# Designing a nanobody against a Photobacterium EF-hand protein

An arginine sits in a loop of the target, its positive charge just along the chain from an aspartate and flanked by a phenylalanine and a proline. The target is an EF-hand domain-containing protein from Photobacterium, possibly a single domain of it, and the binder is a nanobody. Every structure and binding outcome described here is computed, and none is measured.

Target sequence: MAIYHDKFIEAKVVQQGKVSSGDIMGAFPLDLKRANEILKFYSVKNTGSIEYSDIEHLYKQTDSFRPLYHNCDPDEVIKAIGLLFK

Starting nanobody: QVQLQESGGGLVQAGDSLRLSCTTSGSGLYYYAIGWFRQAPGEEREFGASILYGGRTNYADSVKGRFTISRDNAKNTVYLQMNSLKAEDTAVYYCAARLYGRSNRPEDYEYWGQGTQVTVSS

Modelled complex:
Amino acid sequence: MAIYHDKFIEAKVVQQGKVSSGDIMGAFPLDLKRANEILKFYSVKNTGSIEYSDIEHLYKQTDSFRPLYHNCDPDEVIKAIGLLFK
Amino acid sequence: QVQLQESGGGLVQAGDSLRLSCTTSGSGLYYYAIGWFRQAPGEEREFGASILYGGRTNYADSVKGRFTISRDNAKNTVYLQMNSLKAEDTAVYYCAARLYGRSNRPEDYEYWGQGTQVTVSS
């Protein structure tokens, strides 16, 4: 489960420069509290790669971003997660 | 392996506008930030603007408000719209690619185009 969450976060971050709890809840059957935990865990695990914006209430890609899973195609990751979890 | 090709340079008058294009190709482009740099004769390369694949932008103070960086990911092309051009904008303009994030430092960029000359006469 954690690997799919992390791959999804990275796909969204590289595609759109940001990721929100709404993105997580749209892809996985989980509530807001769990979505926030997943984002926080990723941000700590991959320190400095994303940072929270108090203005936009979401995480933004930083210039220090380094993906944990760098060989993934974002479109294929999102498609695969849609087949597995929705 | 990213290849970059600049185009759109030329001779213009002060106050004119010009749009530069940077066509990118290669694998994993969604992981690369693209930056525009410029180099006037006898000077070091100077940061102008940069953009993430996801569209987030950054600008040098010297061009902020006059230059706009944008991208069309369907065409793998990054644009630099240069408005209100001045003689001091005369330079060779380079696009460059950096894995993962943006940087203002030319030495952080791994891949470079050949450059396109922009000359602004007063």
């Amino acid at each position: 489960m954690a690997i799919y969450h992390d791959k999804f976060i990275e796909a969204k971050v590289v595609q759109q420069g940001k990721v929100s709890s709404g993105d997580i809840m749209g892809a996985f059957p989980l509530d807001l509290k769990r979505a926030n935990e997943i984002l926080k865990f990723y941000s700590v695990k991959n320190t400095g790669s994303i940072e929270y914006s108090d203005i936009e209430h979401l995480y933004k890609q930083t210039d220090s971003f380094r993906p944990l899973y760098h060989n993934c195609d974002p479109d294929e990751v999102i498609k695969a997660i849609g087949l597995l979890f929705k | 392996q990213v290849q970059l090709q600049e185009s759109g340079g030329g001779l213009v008058q002060a106050g004119d506008s010009l749009r530069l294009s940077c066509t990118t190709s290669g694998s994993g482009l969604y992981y690369y930030a693209i930056g525009w740099f410029r180099q006037a004769p006898g000077e070091e390369r100077e940061f102008g603007a940069s953009i993430l694949y996801g569209g987030r932008t950054n600008y040098a103070d010297s061009v902020k408000g006059r230059f706009t960086i944008s991208r069309d990911n369907a065409k793998n092309t990054v644009y630099l719209q240069m408005n209100s051009l001045k003689a001091e904008d005369t330079a060779v303009y380079y696009c460059a690619a950096r894995l993962y994030g943006r940087s203002n430092r030319p030495e952080d960029y791994e891949y470079w185009g050949q450059g396109t000359q922009v000359t602004v006469s007063s």

Numbering runs sequentially along each chain, without an antibody numbering scheme. The arginine is the target's R66 and the aspartate is D63. At the start, the binder's CDR3 lays Y100 against F65, R66 and P67, while its R102 forms a salt bridge with D63. In CDR2, L52 rests on the target's Q61. In CDR1, Y30 meets the target's D73 and P74, and Y31 meets V14 and P67.

Each variant is built on, and compared with, the best design so far, which we call the parent sequence.

## Variant 1: L99E

The L99E mutant is predicted to bind less avidly than the parent sequence. The binder's L99, in CDR3, only grazes the target's R66. A glutamate might pair with that arginine, but the variant has no reliable docked position, so the contacts cannot explain the loss. L99 stays.

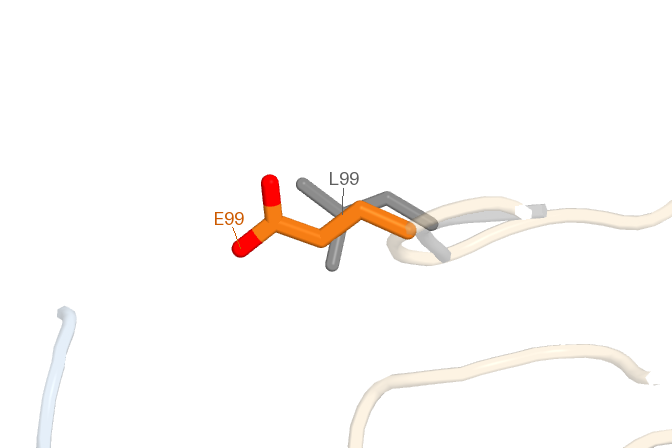
The L99E substitution, with the old side chain in gray and the new in orange; target residues, blue in these close-ups, are too distant to appear here. These views use one predicted model apiece and draw its polar contacts as dashes; the text counts only contacts that most of the models share.

## Variant 2: G101E

For G101E, predicted binding is far weaker than that of the parent sequence. The binder's G101 brushes the target's D63, and with glutamate no dependable complex emerges. Perhaps this CDR3, as it stands, needs glycine's flexibility or holds the new acid too near D63. The substitution is dropped.

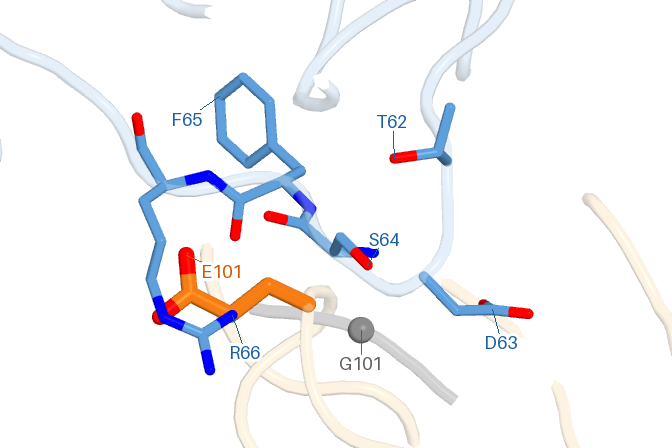
G101E laid onto the earlier design's pose, with target residues T62 to R66.

## Variant 3: L52R

Against the parent sequence, L52R is predicted to make a far poorer binder. The CDR2 leucine lies against the target's Q61, whereas the arginine variant cannot be placed with confidence. A long, charged side chain plausibly fits badly where a compact, nonpolar one sits. L52 stays.

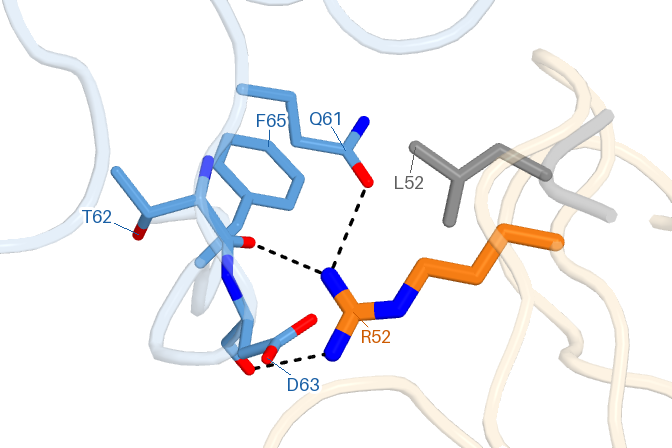
L52R beside the target's Q61, T62, D63 and F65.

## Variant 4: L99E, G101E and R102Y

This triple mutant is expected to bind less avidly than the parent sequence. It puts acids at the binder's positions 99 and 101 and removes the arginine that pairs with the target's D63. The loss is smaller than with G101E alone, but without a trustworthy pose we cannot say why. None of the substitutions is kept.

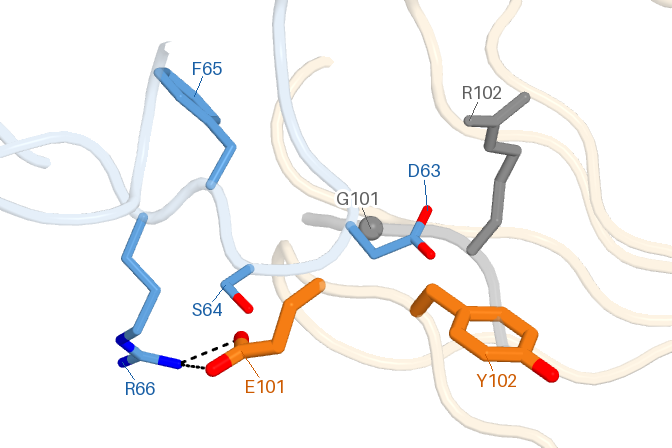
G101E and R102Y with target residues D63 to R66.

## Variant 5: Y53S, G101E and R102Y

Here predicted binding is stronger than that of the parent sequence. In CDR2, Y53 only skims the target's V14 and Q15, while the smaller S53 hydrogen-bonds to Q61. The backbone of the binder's G54 gains hydrogen bonds to the target's G17 and Q61, as though losing the ring lets the loop settle closer.

In CDR3, E101 lies against the target's S64 and R66 and forms a salt bridge with R66. Y102 gives up the arginine's salt bridge to D63 but still rests on that residue, bonding with it backbone to backbone. The binder's R98 also no longer lies near the like-charged R66.

G101E and R102Y also appear in variant 4, which suggests that their value depends on what occupies positions 53 and 99. No single substitution can take the credit, and all three enter the new parent sequence.

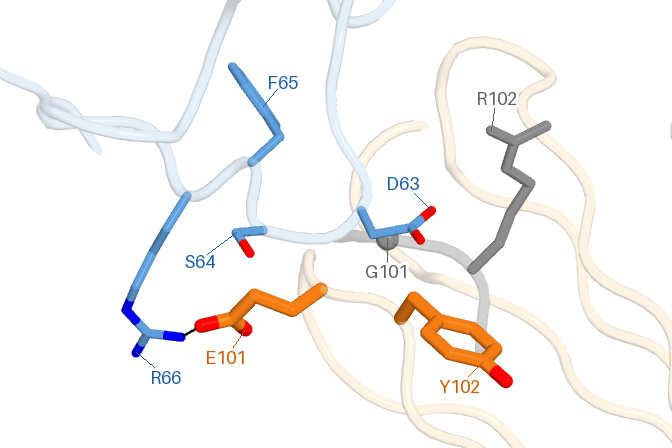
G101E and R102Y alongside the target's D63, S64, F65 and R66.

## Variant 6: S53G and R56S

Against the parent sequence, this pair is predicted to leave a poorer binder. G53 has no hydroxyl to offer the target's Q61. The binder's R56 bonds to the Q61 backbone, lies along T62 and D63, and forms a salt bridge with D63, whereas S56 hardly reaches D63. Either CDR2 loss could matter, and some shifting of CDR1 contacts does not make up for them. Both substitutions are dropped.

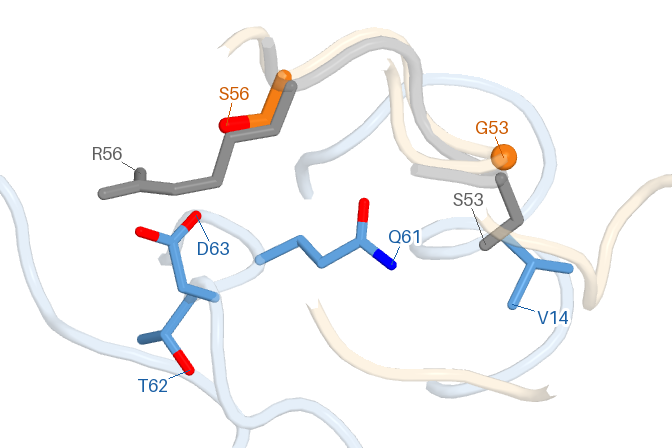
R56S and S53G with the target's V14, Q61, T62 and D63.

## Variant 7: L52R and E101L

This double mutant is expected to bind far less avidly than the parent sequence, and its placement is uncertain. The binder's L52 now touches both Q61 and D63 of the target, and its E101 pairs with R66, which leucine cannot do. Because L52R is damaging alone in variant 3, we cannot tell how much E101L adds. The parent sequence stands.

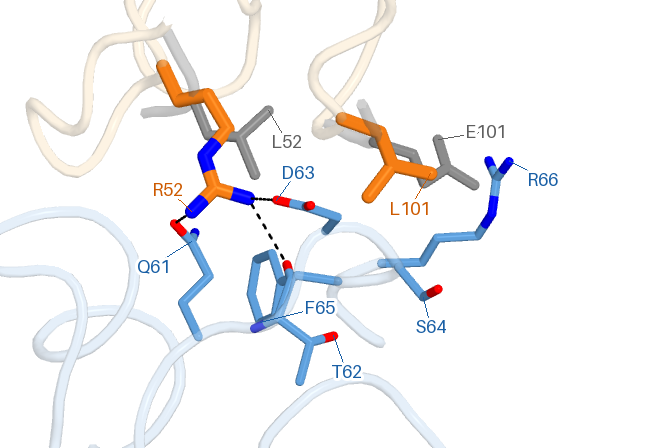
E101L and L52R with target residues Q61 to R66.

## Variant 8: Y31D, G54R and Y102F

Predicted binding for this variant is far weaker than that of the parent sequence, with no reliable pose. Y31D removes a ring lying on the target's N71 and C72, and Y102F removes only a hydroxyl from the residue resting on D63. G54R puts a large side chain where the binder's backbone bonds to the target's G17 and Q61. Crowding there is a reasonable suspicion, but it is not tested alone. None is kept.

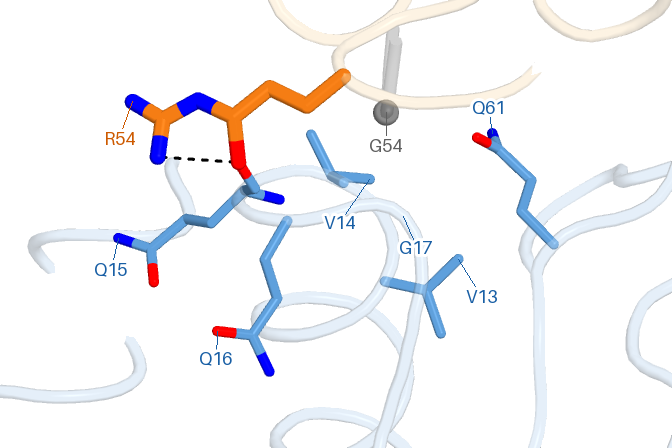
G54R with target residues V13 to G17 and Q61.

## Variant 9: Y30V and Y100Q

Against the parent sequence, these substitutions are predicted to give a far poorer binder. The binder's Y30 covers the target's D73 and P74, while its Y100 covers R66, P67 and H70 and hydrogen-bonds to H70. No convincing complex forms without them. Aromatic rings stack well on proline, and losing either may be responsible. Both tyrosines stay.

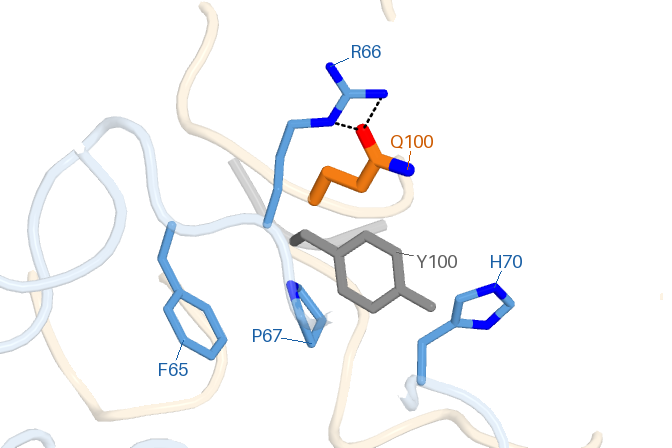
Y100Q with the target's F65, R66, P67 and H70.

## Variant 10: L99E

The L99E mutant is expected to bind more avidly than the current parent sequence. The binder's L99 has no lasting target contact, whereas E99 forms a salt bridge with R66. Compare variant 1, where the same substitution is unfavorable: the changes from variant 5 presumably position CDR3 so that the acid can reach its partner. E99 is carried forward.

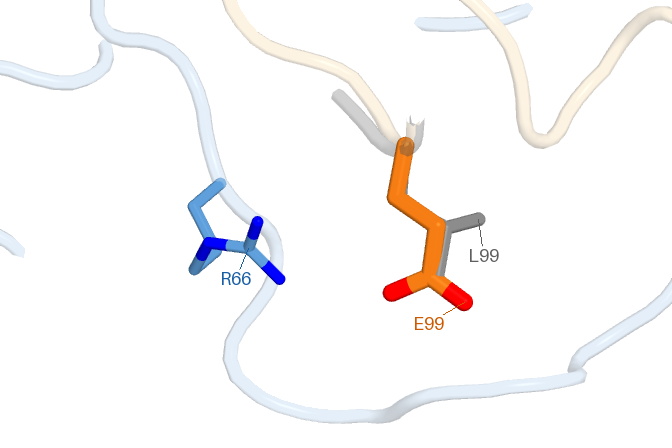
L99E with the target's R66.

## Variant 11: Y31S and R56K

For this variant, modelled binding is stronger than that of the parent sequence. S31 gives up the tyrosine's contacts with the target's N71 and C72, and the binder's Y30 gains contact with C72. K56 does what the arginine does, lying along the target's T62 and D63 and pairing with D63, while the binder's L52 slips away from D63. These contacts do not clearly explain the gain, and neither substitution is isolated. Both are carried forward.

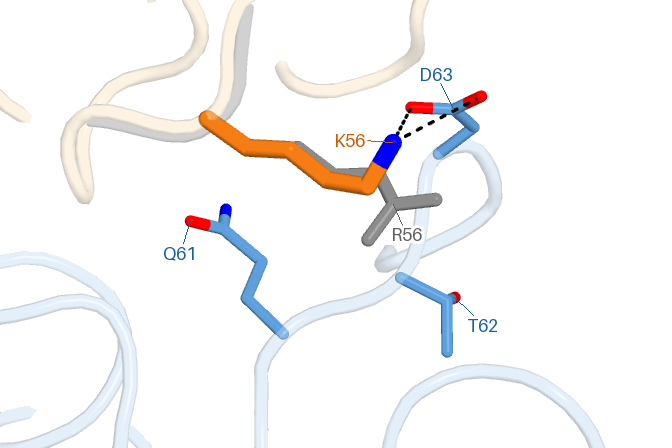
R56K with the target's Q61, T62 and D63.

## Variant 12: Y102S

Against the parent sequence, Y102S is predicted to make a poorer binder. Serine keeps the backbone bond with the target's D63 and adds a side-chain hydrogen bond, but loses the ring's snug contact. The binder's E101 also stops nestling against R66. Bulk at position 102 appears to be worth more than the added bond, so Y102 stays.

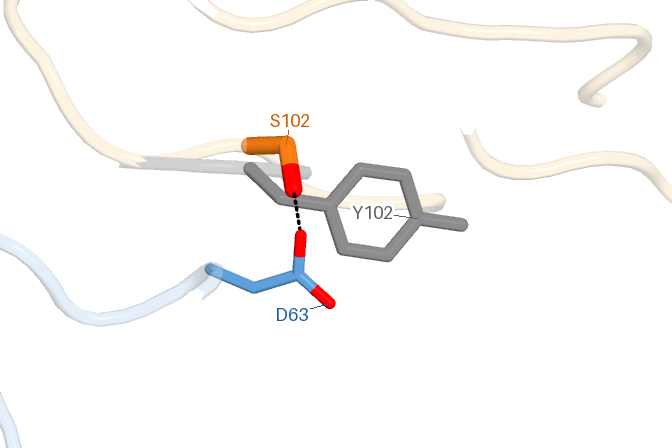
Y102S with the target's D63.

## Variant 13: N58Q

The N58Q mutant is expected to bind less avidly than the parent sequence. Both amides hydrogen-bond from CDR2 to the target's D63. With glutamine, however, the binder's K56 loses close packing against D63, as does its E101 against R66. The extra methylene may nudge the partners apart. N58 stays.

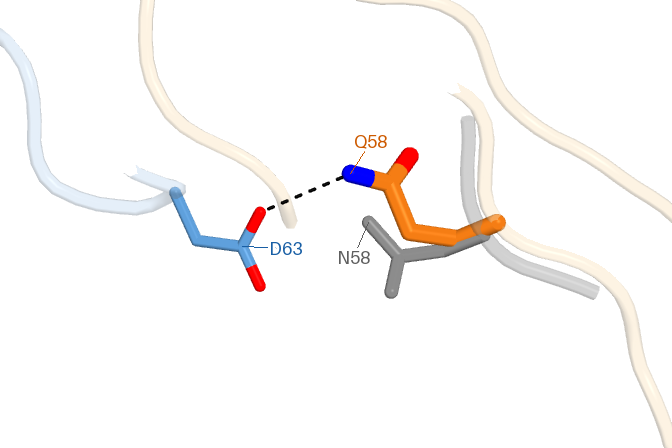
N58Q with the target's D63.

## Variant 14: N58D, Y100F and Y102D

Predicted binding here is far weaker than that of the parent sequence, and no dependable pose results. The binder's N58 and Y102 both contact the target's D63, so aspartates at these positions probably repel it. Y100F retains the ring that lies on F65, R66 and P67, but its own effect cannot be separated from theirs. All are dropped.

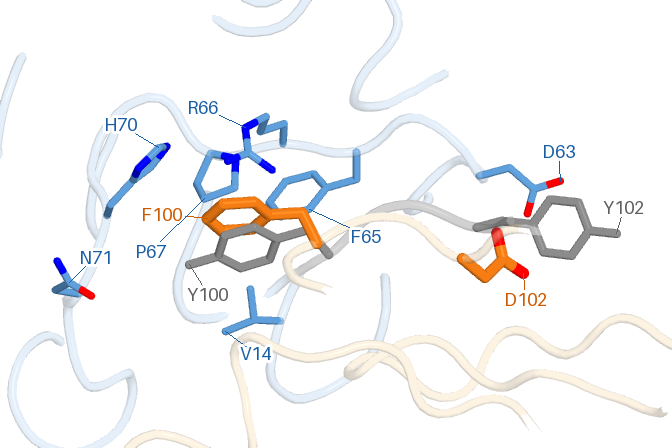
Y100F and Y102D laid onto the earlier design's pose, with target residues including D63, F65, R66 and P67.

## Variant 15: G55A and Y100L

Against the parent sequence, this pair is predicted to yield a far poorer binder, with no clear docked position. Leucine lacks the flat face that Y100 presents to the target's F65, R66 and P67. The binder's G55 scarcely contacts the target's Q61, but alanine could strain the CDR2 loop. Either could be the cause, and neither is kept.

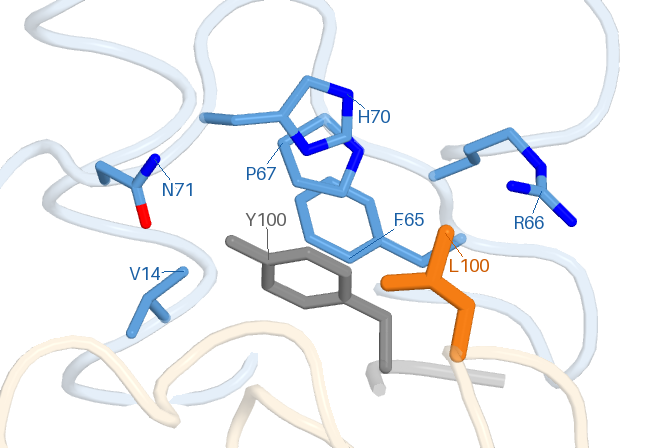
Y100L with target residues including F65, R66, P67 and H70.

## Variant 16: K56H

The K56H mutant is expected to bind far less avidly than the parent sequence. Histidine hydrogen-bonds to the target's D63, but loses lysine's salt bridge and its close fit along T62 and D63. Being shorter and mostly neutral, it seems unable to do the job that lysine and arginine share. K56 stays.

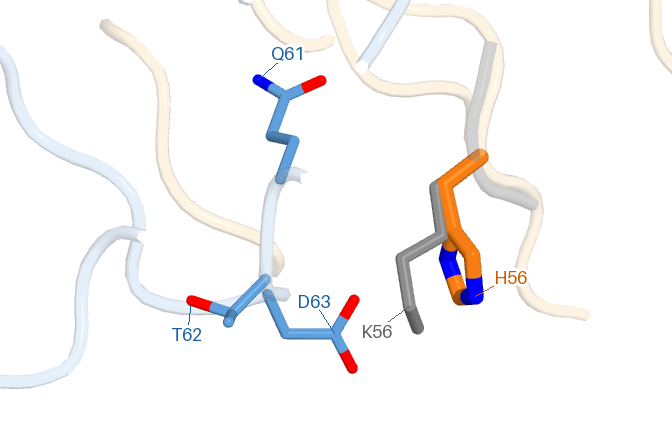
K56H with the target's Q61, T62 and D63.

## Variant 17: N58Q and Y100A

For this variant, computed binding is far weaker than that of the parent sequence, and the pose is unreliable. Alanine strips away the ring covering the target's F65, R66 and P67, and glutamine lengthens the amide that meets D63. N58Q alone costs less in variant 13, which points to Y100A as the source of the further loss. Neither is kept.

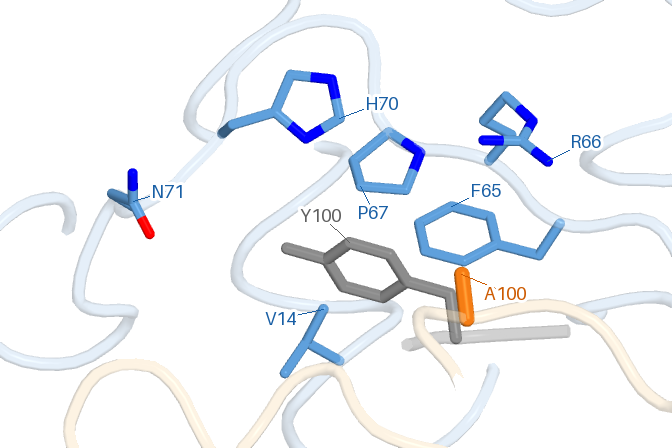
Y100A with target residues including F65, R66, P67 and H70.

## The final design

The best design is variant 11, which carries Y31S, Y53S, R56K, L99E, G101E and R102Y. It is predicted to bind far better than the starting nanobody, and its modelled interface is moderately confident.

Final nanobody: QVQLQESGGGLVQAGDSLRLSCTTSGSGLYSYAIGWFRQAPGEEREFGASILSGGKTNYADSVKGRFTISRDNAKNTVYLQMNSLKAEDTAVYYCAAREYEYSNRPEDYEYWGQGTQVTVSS

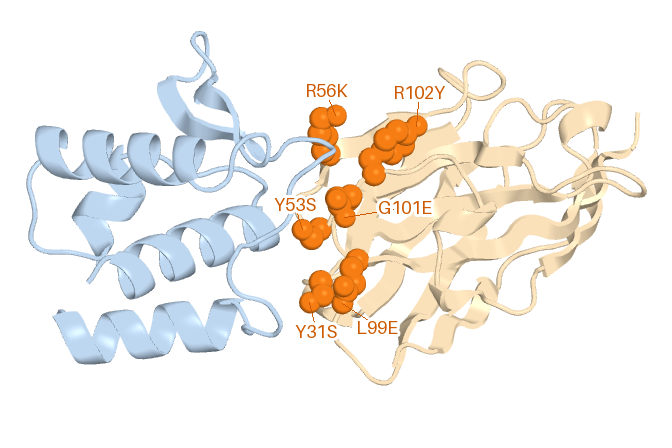
The final complex, with the target in pale blue, the binder in pale orange and the side chains that differ from the start as orange spheres.

## What this target wants from a binder

The predictions favor a binder that answers both charges of the Q61 to P67 loop. The target's R66 is met by glutamates at binder positions 99 and 101, although each is unfavorable when added alone to the starting nanobody. Its D63 is met by a long, positive side chain at 56, an asparagine at 58 and a bulky tyrosine at 102.

Around these charges, the predictions favor keeping Y100 over the target's F65, R66 and P67, and Y30 over C72, D73 and P74, although neither is replaced alone. Near the target's Q61 they favor leucine at binder position 52 and a small, polar serine at 53, followed by glycines. Position 31 can do without its ring.

They disfavor arginine at 52, histidine at 56, glutamine at 58 and serine at 102. On the evidence of combined substitutions, it is also prudent to avoid acids facing D63, bulk at 54 and loss of the ring at 100.